The target is tubulin-specific chaperone A from the spider Trichonephila clavata. The site is a largely helical surface, rich in acidic side chains with hydrophobic patches between them, and the binder is a nanobody.

Target sequence: MSKEILVVLNRKRGSVKTQLTRIKDFINNPDEKDKIKLELKMDTLKSLRIKLSDIRNEYYEVVTKESDLEPLELEILDLEDDCEDIQSSSMEKFAELSQLL

Starting nanobody: QVQLVESGGGSAQPGGSLRLSCAVSGSSVNIRALGWFRQAPGKQRELVARIWSRDGSTNYADSVKGRFTISRDNGWNTVYLQSNSLKPEDSAVYYCNVPARDLEDKRREAYWGQGTQVTVSS

Modelled complex:
């Protein structure tokens, strides 16, 4: 198993987490009302969900021991939950911004 | 909480087949993934197969690809491992496992069954 592949995968996962946090902060900011910016964030979320699925599949190609795999699986599941929460929140904010106009 | 009970283990000859089952019961926890691990004597427990509920995707250890198939029933009441073309090196205790997902269990511990022995003779 290549240690370098795991380092790259862990960095990709961290980048996804950072970008999800930025989207979450945008959605939760009541002063942010730009509907076009929101649509761009929702497109980014779609891209991040695909990337997260690819990262998950790559982890299974390089990690088989249970003790090594478990913490990675938990991190992936947490990020997948974040994606679902952010998807729901973005739809709510989109509806709210559409009603104000 | 989730309870997992494996069955279907036993003895097989090389080239034979066994169908392992994992009965899933307990609280209304939504299962997001279930997998099979195995542990041979003197070795660490290792992944055999995983199945994911969101997209139905599967992952297999290289040592079992093309020989083993993980599947589930529609309600996640039972998850199966169809183990074909068995080899002596497949002999191990097989465990089913659910990663901890915690709306109801703040400990964030994985759930494990008691295990079922698979023995492939020469």
């Amino acid at each position: 198993m290549s240690k370098e592949i795991l380092v790259v995968l862990n960095r990709k996962r961290g980048s996804v987490k950072t970008q999800l946090t930025r989207i979450k902060d945008f959605i939760n900011n009541p002063d942010e009302k730009d509907k076009i910016k929101l649509e761009l964030k929702m497109d980014t979320l779609k891209s991040l969900r695909i990337k997260l699925s690819d990262i998950r599949n790559e982890y299974y190609e390089v990690v088989t021991k249970e003790s090594d795999l478990e913490p990675l699986e938990l991190e992936i599941l947490d990020l997948e939950d974040d994606c679902e929460d952010i998807q729901s929140s973005s739809m709510e904010k989109f509806a709210e911004l559409s009603q104000l106009l | 909480q989730v309870q997992l009970v494996e069955s279907g283990g036993g003895s097989a000859q090389p080239g034979g087949s066994l169908r392992l089952s994992c009965a899933v019961s307990g609280s209304s926890v939504n299962i997001r993934a279930l997998g099979w691990f195995r542990q041979a004597p003197g070795k660490q427990r290792e992944l055999v197969a995983r199945i994911w509920s969101r997209d139905g995707s599967t992952n297999y250890a290289d040592s079992v690809k093309g020989r083993f198939t993980i599947s589930r029933d529609n309600g996640w009441n039972t998850v199966y491992l169809q183990s074909n073309s068995l080899k002596p090196e497949d002999s191990a205790v097989y465990y089913c496992n659910v990663p901890a997902r915690d709306l109801e269990d703040k400990r964030r511990e994985a759930y494990w069954g008691q295990g079922t022995q698979v023995t492939v003779s020469s």

All structures and outcomes here are computed predictions, plausible but untested by experiment. Residues are numbered sequentially along each chain, not by an antibody scheme, and mutations are always in the binder.

## Design 1

Is Asn59Arg/Arg101Ile a predicted improvement or a regression over the starting design?

Result: A large regression. Originally, Asn59 in CDR2 rests against the target's Tyr60, and Arg101 in CDR3 forms a salt bridge with its Asp78. The variant has no reliable pose. Crowding at 59 or lost charge at 101 could contribute, but we cannot separate them.

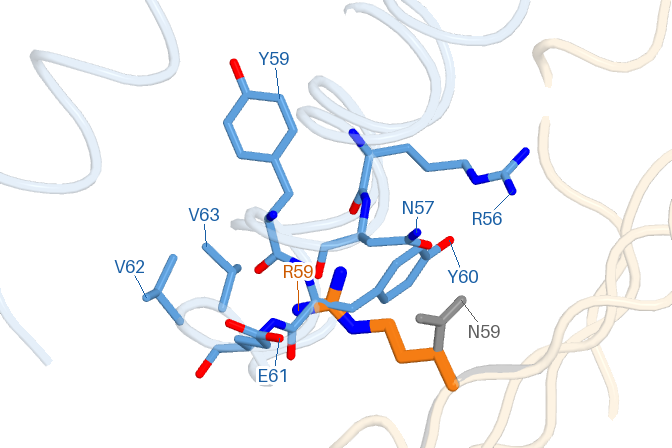
Asn59Arg overlaid on the earlier pose near target Asn57, Tyr60 and Glu61, with the old side chain gray, the new one orange and the target's residues blue. These views use one predicted model apiece and draw its polar contacts as dashes; only those that persist from model to model count as bonds in the text.

## Design 2

Is Asp55Gly expected to increase affinity?

Result: No, a decrease is expected. Asp55 in CDR2 pairs with the target's Arg56, a positive spot on this acidic surface. Glycine cannot supply that salt bridge, which may be why the pose becomes uncertain.

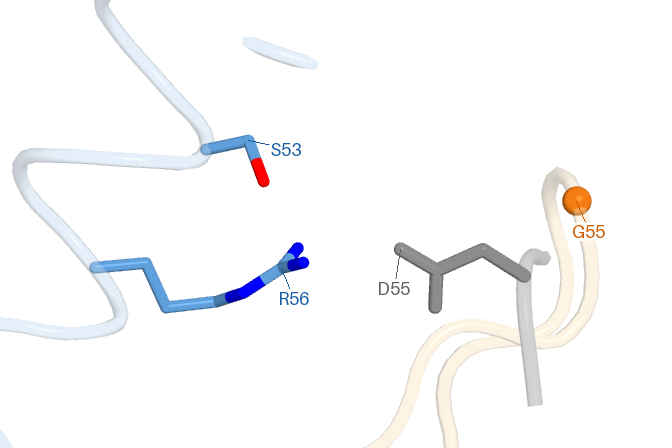
Asp55Gly beside target Ser53 and Arg56.

## Design 3

Suppose we claim that Arg54Lys binds better than the starting design. Does the model agree?

Result: It disagrees; they are about equal. Lysine at this CDR2 position gains a salt bridge to the target's Glu84 but, like arginine, sits near its similarly charged Arg49.

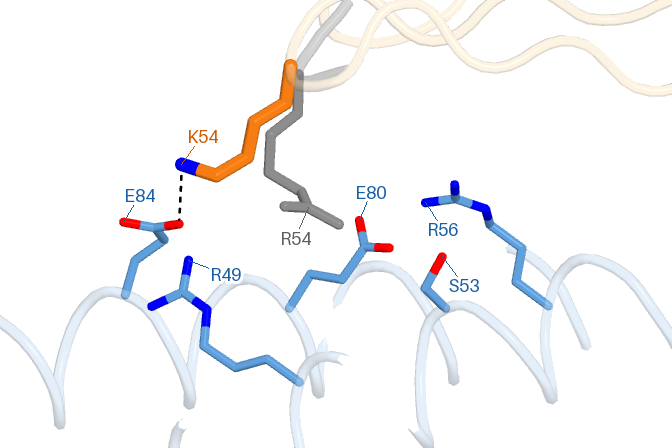
Arg54Lys with target Arg49, Glu80 and Glu84.

## Design 4

Does Arg101Lys help or harm predicted binding?

Result: It helps. The salt bridge to the target's Asp78 gives way to glancing contact with Asp78 and Asp81, so the contacts do not explain the gain. We carry Lys101 forward.

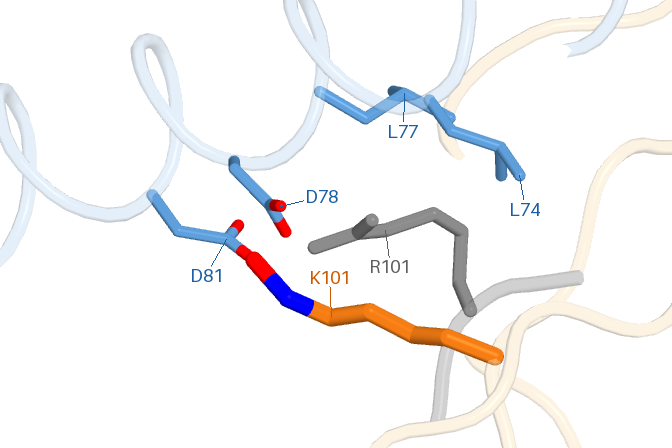
Arg101Lys near target Asp78 and Asp81.

## Design 5

Does Arg108Lys improve or worsen modelled binding?

Result: Neither. Arg108 in CDR3 lies against the target's Leu74 and pairs with its Asp78, whereas lysine holds no lasting contact. Those interactions appear dispensable here, and we keep arginine.

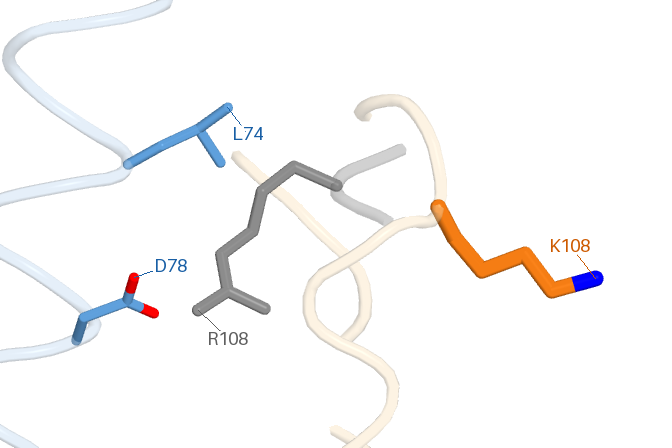
Arg108Lys near target Leu74 and Asp78.

## Design 6

Should we label Arg54Ser a predicted gain, loss or neutral change?

Result: A large loss. In the best design so far, Arg54 pairs with the target's Glu84, despite lying near its Arg49. With serine, no dependable pose emerges. This particular design may rely on that salt bridge.

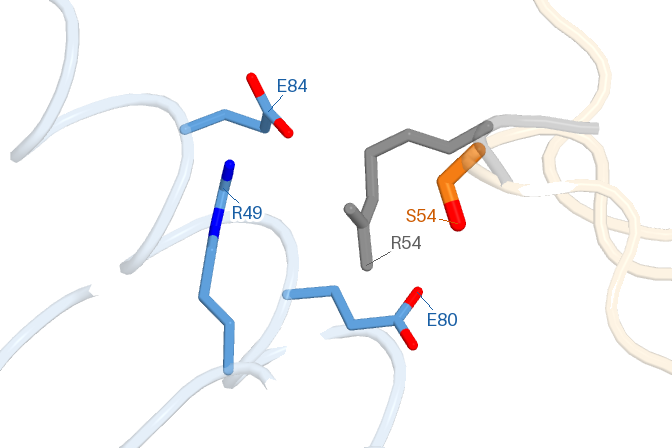
Arg54Ser overlaid on the earlier pose, with target Arg49, Glu80 and Glu84.

## Design 7

Is Ser57Val/Pro99Ile a predicted improvement or a regression over the best design so far?

Result: A large improvement. In CDR3, proline only grazes the target's Leu77, while isoleucine packs against both Leu77 and Glu73. In CDR2, valine trades serine's hydrogen bond to the target's Arg56 for light contact with Arg56 and Asn57. The binder's Arg108 also gains packing on target Leu77 and Asp78 and a salt bridge to Asp81.

Better hydrophobic coverage of Leu77 is a plausible cause, though neither mutation is tested alone. We carry both forward.

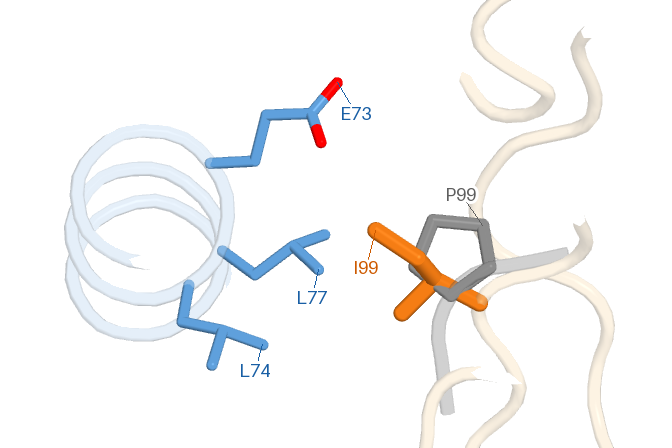
Pro99Ile with target Glu73, Leu74 and Leu77.

## Design 8

Should we expect Arg32Leu/Asn59Gly to raise affinity?

Result: No, we expect a decrease. Leucine at 32 in CDR1 still packs on the target's Leu77 but loses arginine's salt bridge to Asp81. Glycine at 59 gives up a hydrogen bond to the target's Asn57 and most contact with Tyr60. A new backbone hydrogen bond from the binder's Thr58 to Asn57 apparently cannot compensate. Either mutation could be responsible.

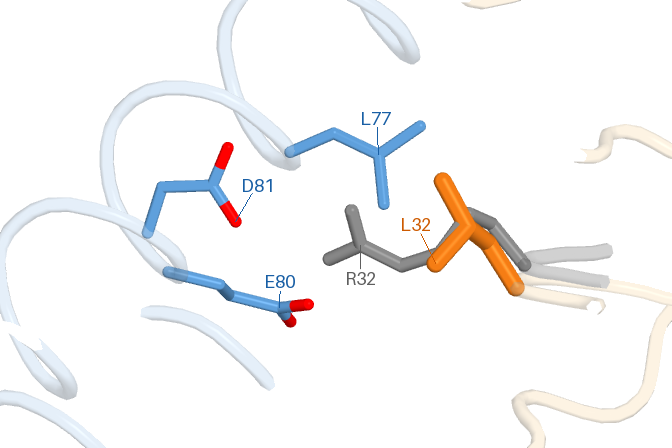
Arg32Leu with target Leu77, Glu80 and Asp81.

## Design 9

Would the model agree that Trp52Phe/Asp55Ser binds better than the best design so far?

Result: It disagrees, predicting far worse binding and no trustworthy pose. Trp52 in CDR2 spans the target's Arg56, Glu73, Ile76, Leu77 and Glu80, and hydrogen-bonds to Glu80. Phenylalanine lacks that donor, and serine lacks Asp55's charge for pairing with Arg56. Since removing Asp55 has already hurt, we cannot simply blame the smaller ring.

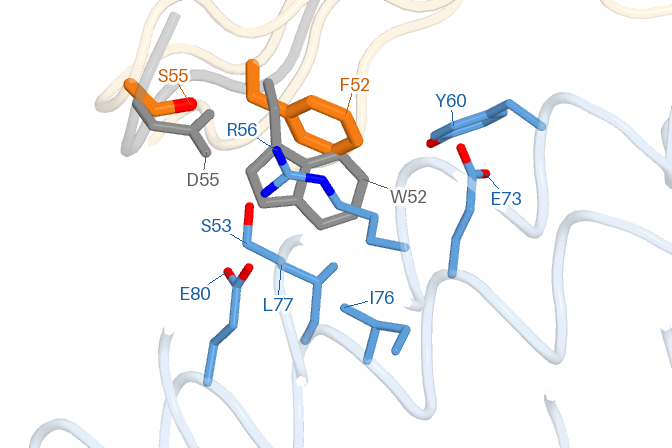
Trp52Phe/Asp55Ser overlaid on the earlier pose, with target Arg56, Ile76, Leu77 and Glu80.

## Design 10

Is Val57Ile/Lys101Arg predicted to help or harm binding?

Result: Neither, really. Isoleucine additionally brushes the target's Ser53 but stays peripheral. Lys101 by now pairs with the target's Asp81, and arginine does the same. We retain Val57 and Lys101.

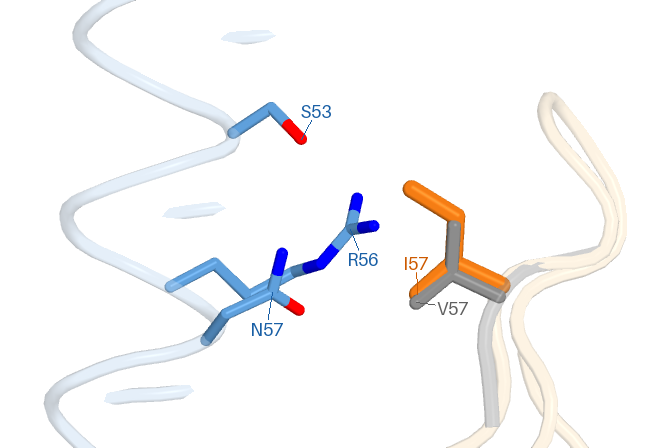
Val57Ile near target Ser53, Arg56 and Asn57.

## Design 11

Does Lys101Asn strengthen or weaken predicted binding?

Result: It looks neutral. Asparagine loses the salt bridge to the target's Asp81, and the binder's Trp52 loses packing on target Ile76 and Glu80. Charge at 101 seems optional here, perhaps because the binder has other partners for Asp81. Lys101 stays.

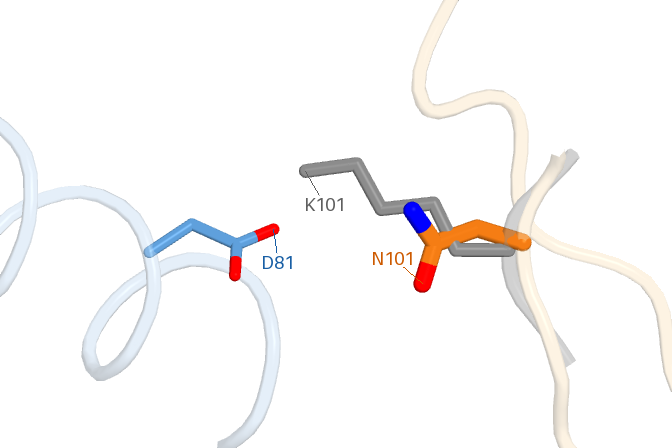
Lys101Asn near target Asp81.

## Design 12

Is Arg54Ser/Lys106Gly a gain, a loss or neutral for modelled binding?

Result: Neutral. Serine replaces a salt bridge to the target's Glu80 with a hydrogen bond and removes positive charge near its Arg49 and Arg56. The binder's Asp55 gains a hydrogen bond to target Ser53, while position 106 in CDR3 has no persistent contact either way.

Unlike in design 6, serine is tolerated, possibly because the interface is now better anchored, although Lys106Gly could also matter. We adopt neither mutation.

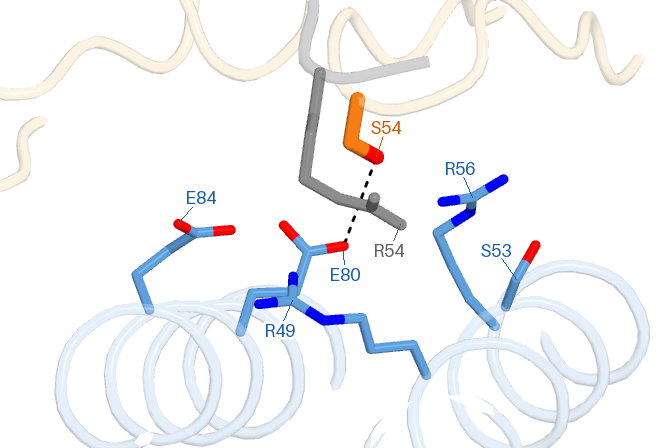
Arg54Ser with target Arg49, Arg56 and Glu80.

## Design 13

For predicted binding, is Asp55Glu an improvement or a regression?

Result: A regression. Glutamate keeps the charge yet loses the salt bridge to the target's Arg56, and the binder's Trp52 loses packing on target Ile76 and Glu80. One extra methylene probably misplaces the carboxylate, suggesting that length matters as well as charge.

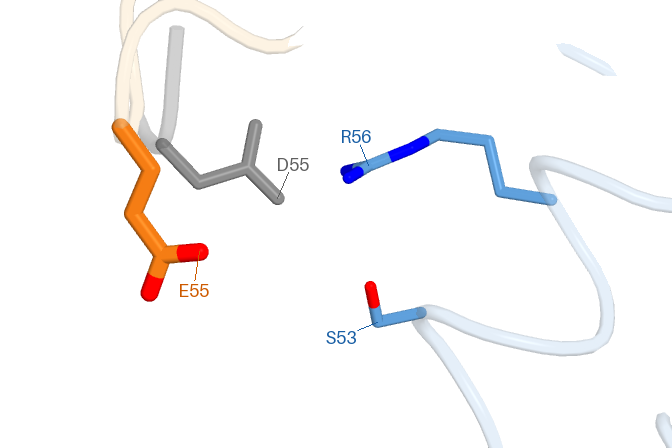
Asp55Glu beside target Ser53 and Arg56.

## Design 14

Is Arg108His expected to increase affinity?

Result: Yes, an increase is expected. Histidine keeps the packing on the target's Leu77 and replaces salt bridges to Asp78 and Asp81 with a hydrogen bond to Asp78. The binder's Arg54 now pairs with Asp81 and no longer sits near target Arg49, while its Lys101 packs on Asp81. The compact ring may let these other side chains settle more favorably. We carry His108 forward.

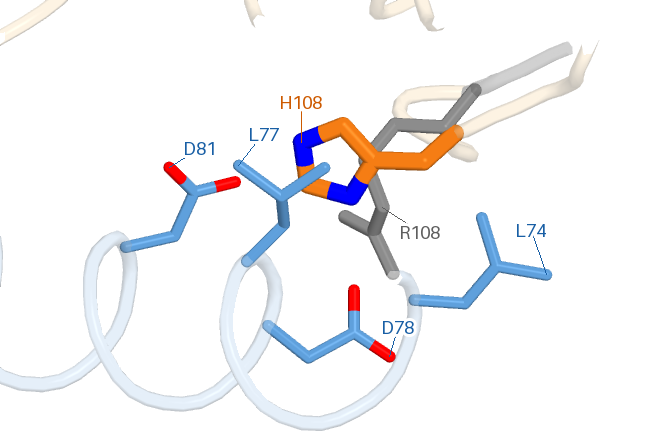
Arg108His with target Leu77, Asp78 and Asp81.

## Design 15

Someone claims that Arg54Ser/Ala110Ser outbinds the best design so far. Do the predictions agree?

Result: No, it is about equal. Ser54 forfeits salt bridges to the target's Glu80 and Asp81, but the binder's Arg32 picks up Glu80. In CDR3, Ser110 hydrogen-bonds to the target's Glu70, which alanine only skims. These exchanges may cancel, and neither mutation is kept.

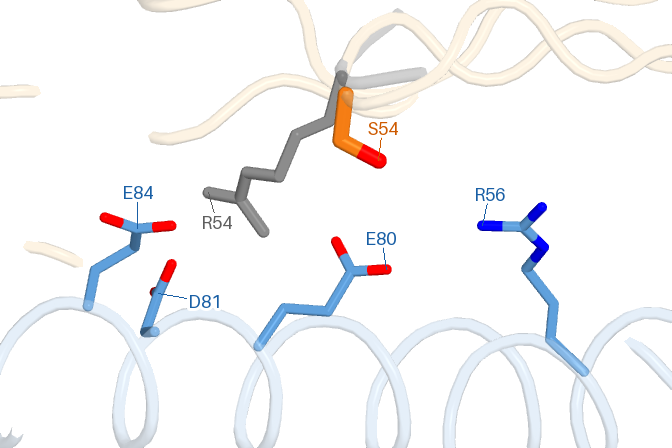
Arg54Ser with target Arg56, Glu80 and Asp81.

## Design 16

Does Ser28Gly/Ala110Ser help or harm binding in the model?

Result: Neither. Position 28 in CDR1 has no regular target contact before or after, and Ser110 again hydrogen-bonds to the target's Glu70. That bond may be worth little more than the bonds to water it replaces. We keep Ser28 and Ala110.

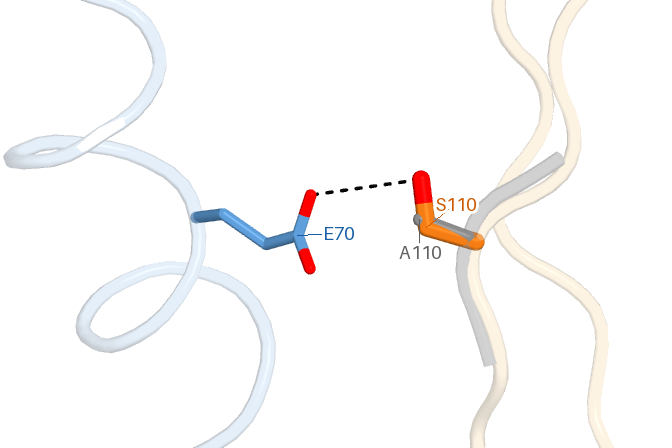
Ala110Ser beside target Glu70.

## Design 17

Does Trp52Leu improve or worsen predicted binding?

Result: It looks neutral. Of tryptophan's broad footprint, leucine retains only packing on the target's Arg56, and the binder's Asn59 loses its hydrogen bond to target Asn57. New contacts, from binder Ile99 to target Leu74 and binder His108 to target Asp81, may compensate. Trp52 stays, though it appears replaceable here.

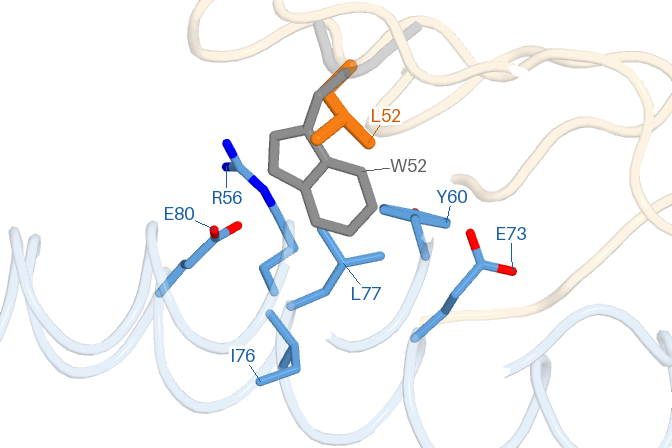
Trp52Leu with target Arg56, Glu73, Ile76, Leu77 and Glu80.

## What the target wants

The best design overall is design 14, carrying Ser57Val/Pro99Ile/Arg101Lys/Arg108His. It has a confidently modelled interface and is predicted to bind far better than the start.

Final sequence: QVQLVESGGGSAQPGGSLRLSCAVSGSSVNIRALGWFRQAPGKQRELVARIWSRDGVTNYADSVKGRFTISRDNGWNTVYLQSNSLKPEDSAVYYCNVIAKDLEDKRHEAYWGQGTQVTVSS

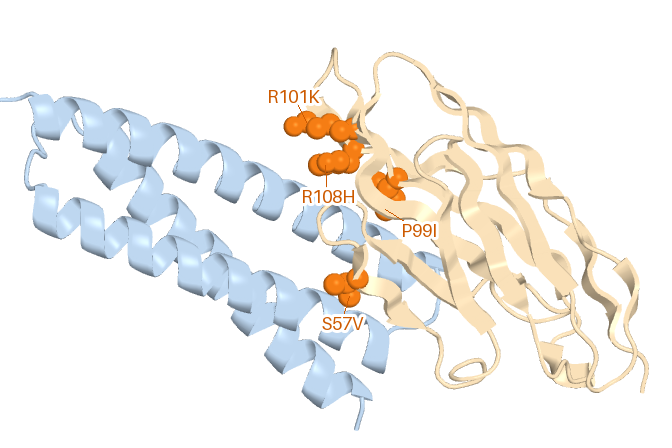
The final complex, with the target pale blue, the binder pale orange and side chains that differ from the start as orange spheres.

The predictions favor covering the target's Leu77 and its surroundings, using hydrophobic isoleucine at binder position 99, introduced together with valine at 57, and compact histidine at 108. Trp52 adds broad packing, although leucine can stand in.

They also favor aspartate at binder position 55, facing the target's Arg56, and retaining Arg32 opposite target Asp81 and Asn59 against target Tyr60, though the evidence for these last two comes from paired mutations. Binder Lys101 and Arg54 meet the acidic patch around target Glu80 and Asp81, but each charge appears negotiable in the later designs.

Other modelled supports go untested: binder Arg50 pairs with target Glu73, while the framework's Phe37, Arg45, Leu47 and Trp112 engage the target's Tyr60, Thr64, Glu66 and Leu69.

The predictions argue against removing or lengthening Asp55, and against assuming that another salt bridge or hydrogen bond means tighter binding. On this acidic target, they suggest that fit matters more than accumulating positive charge.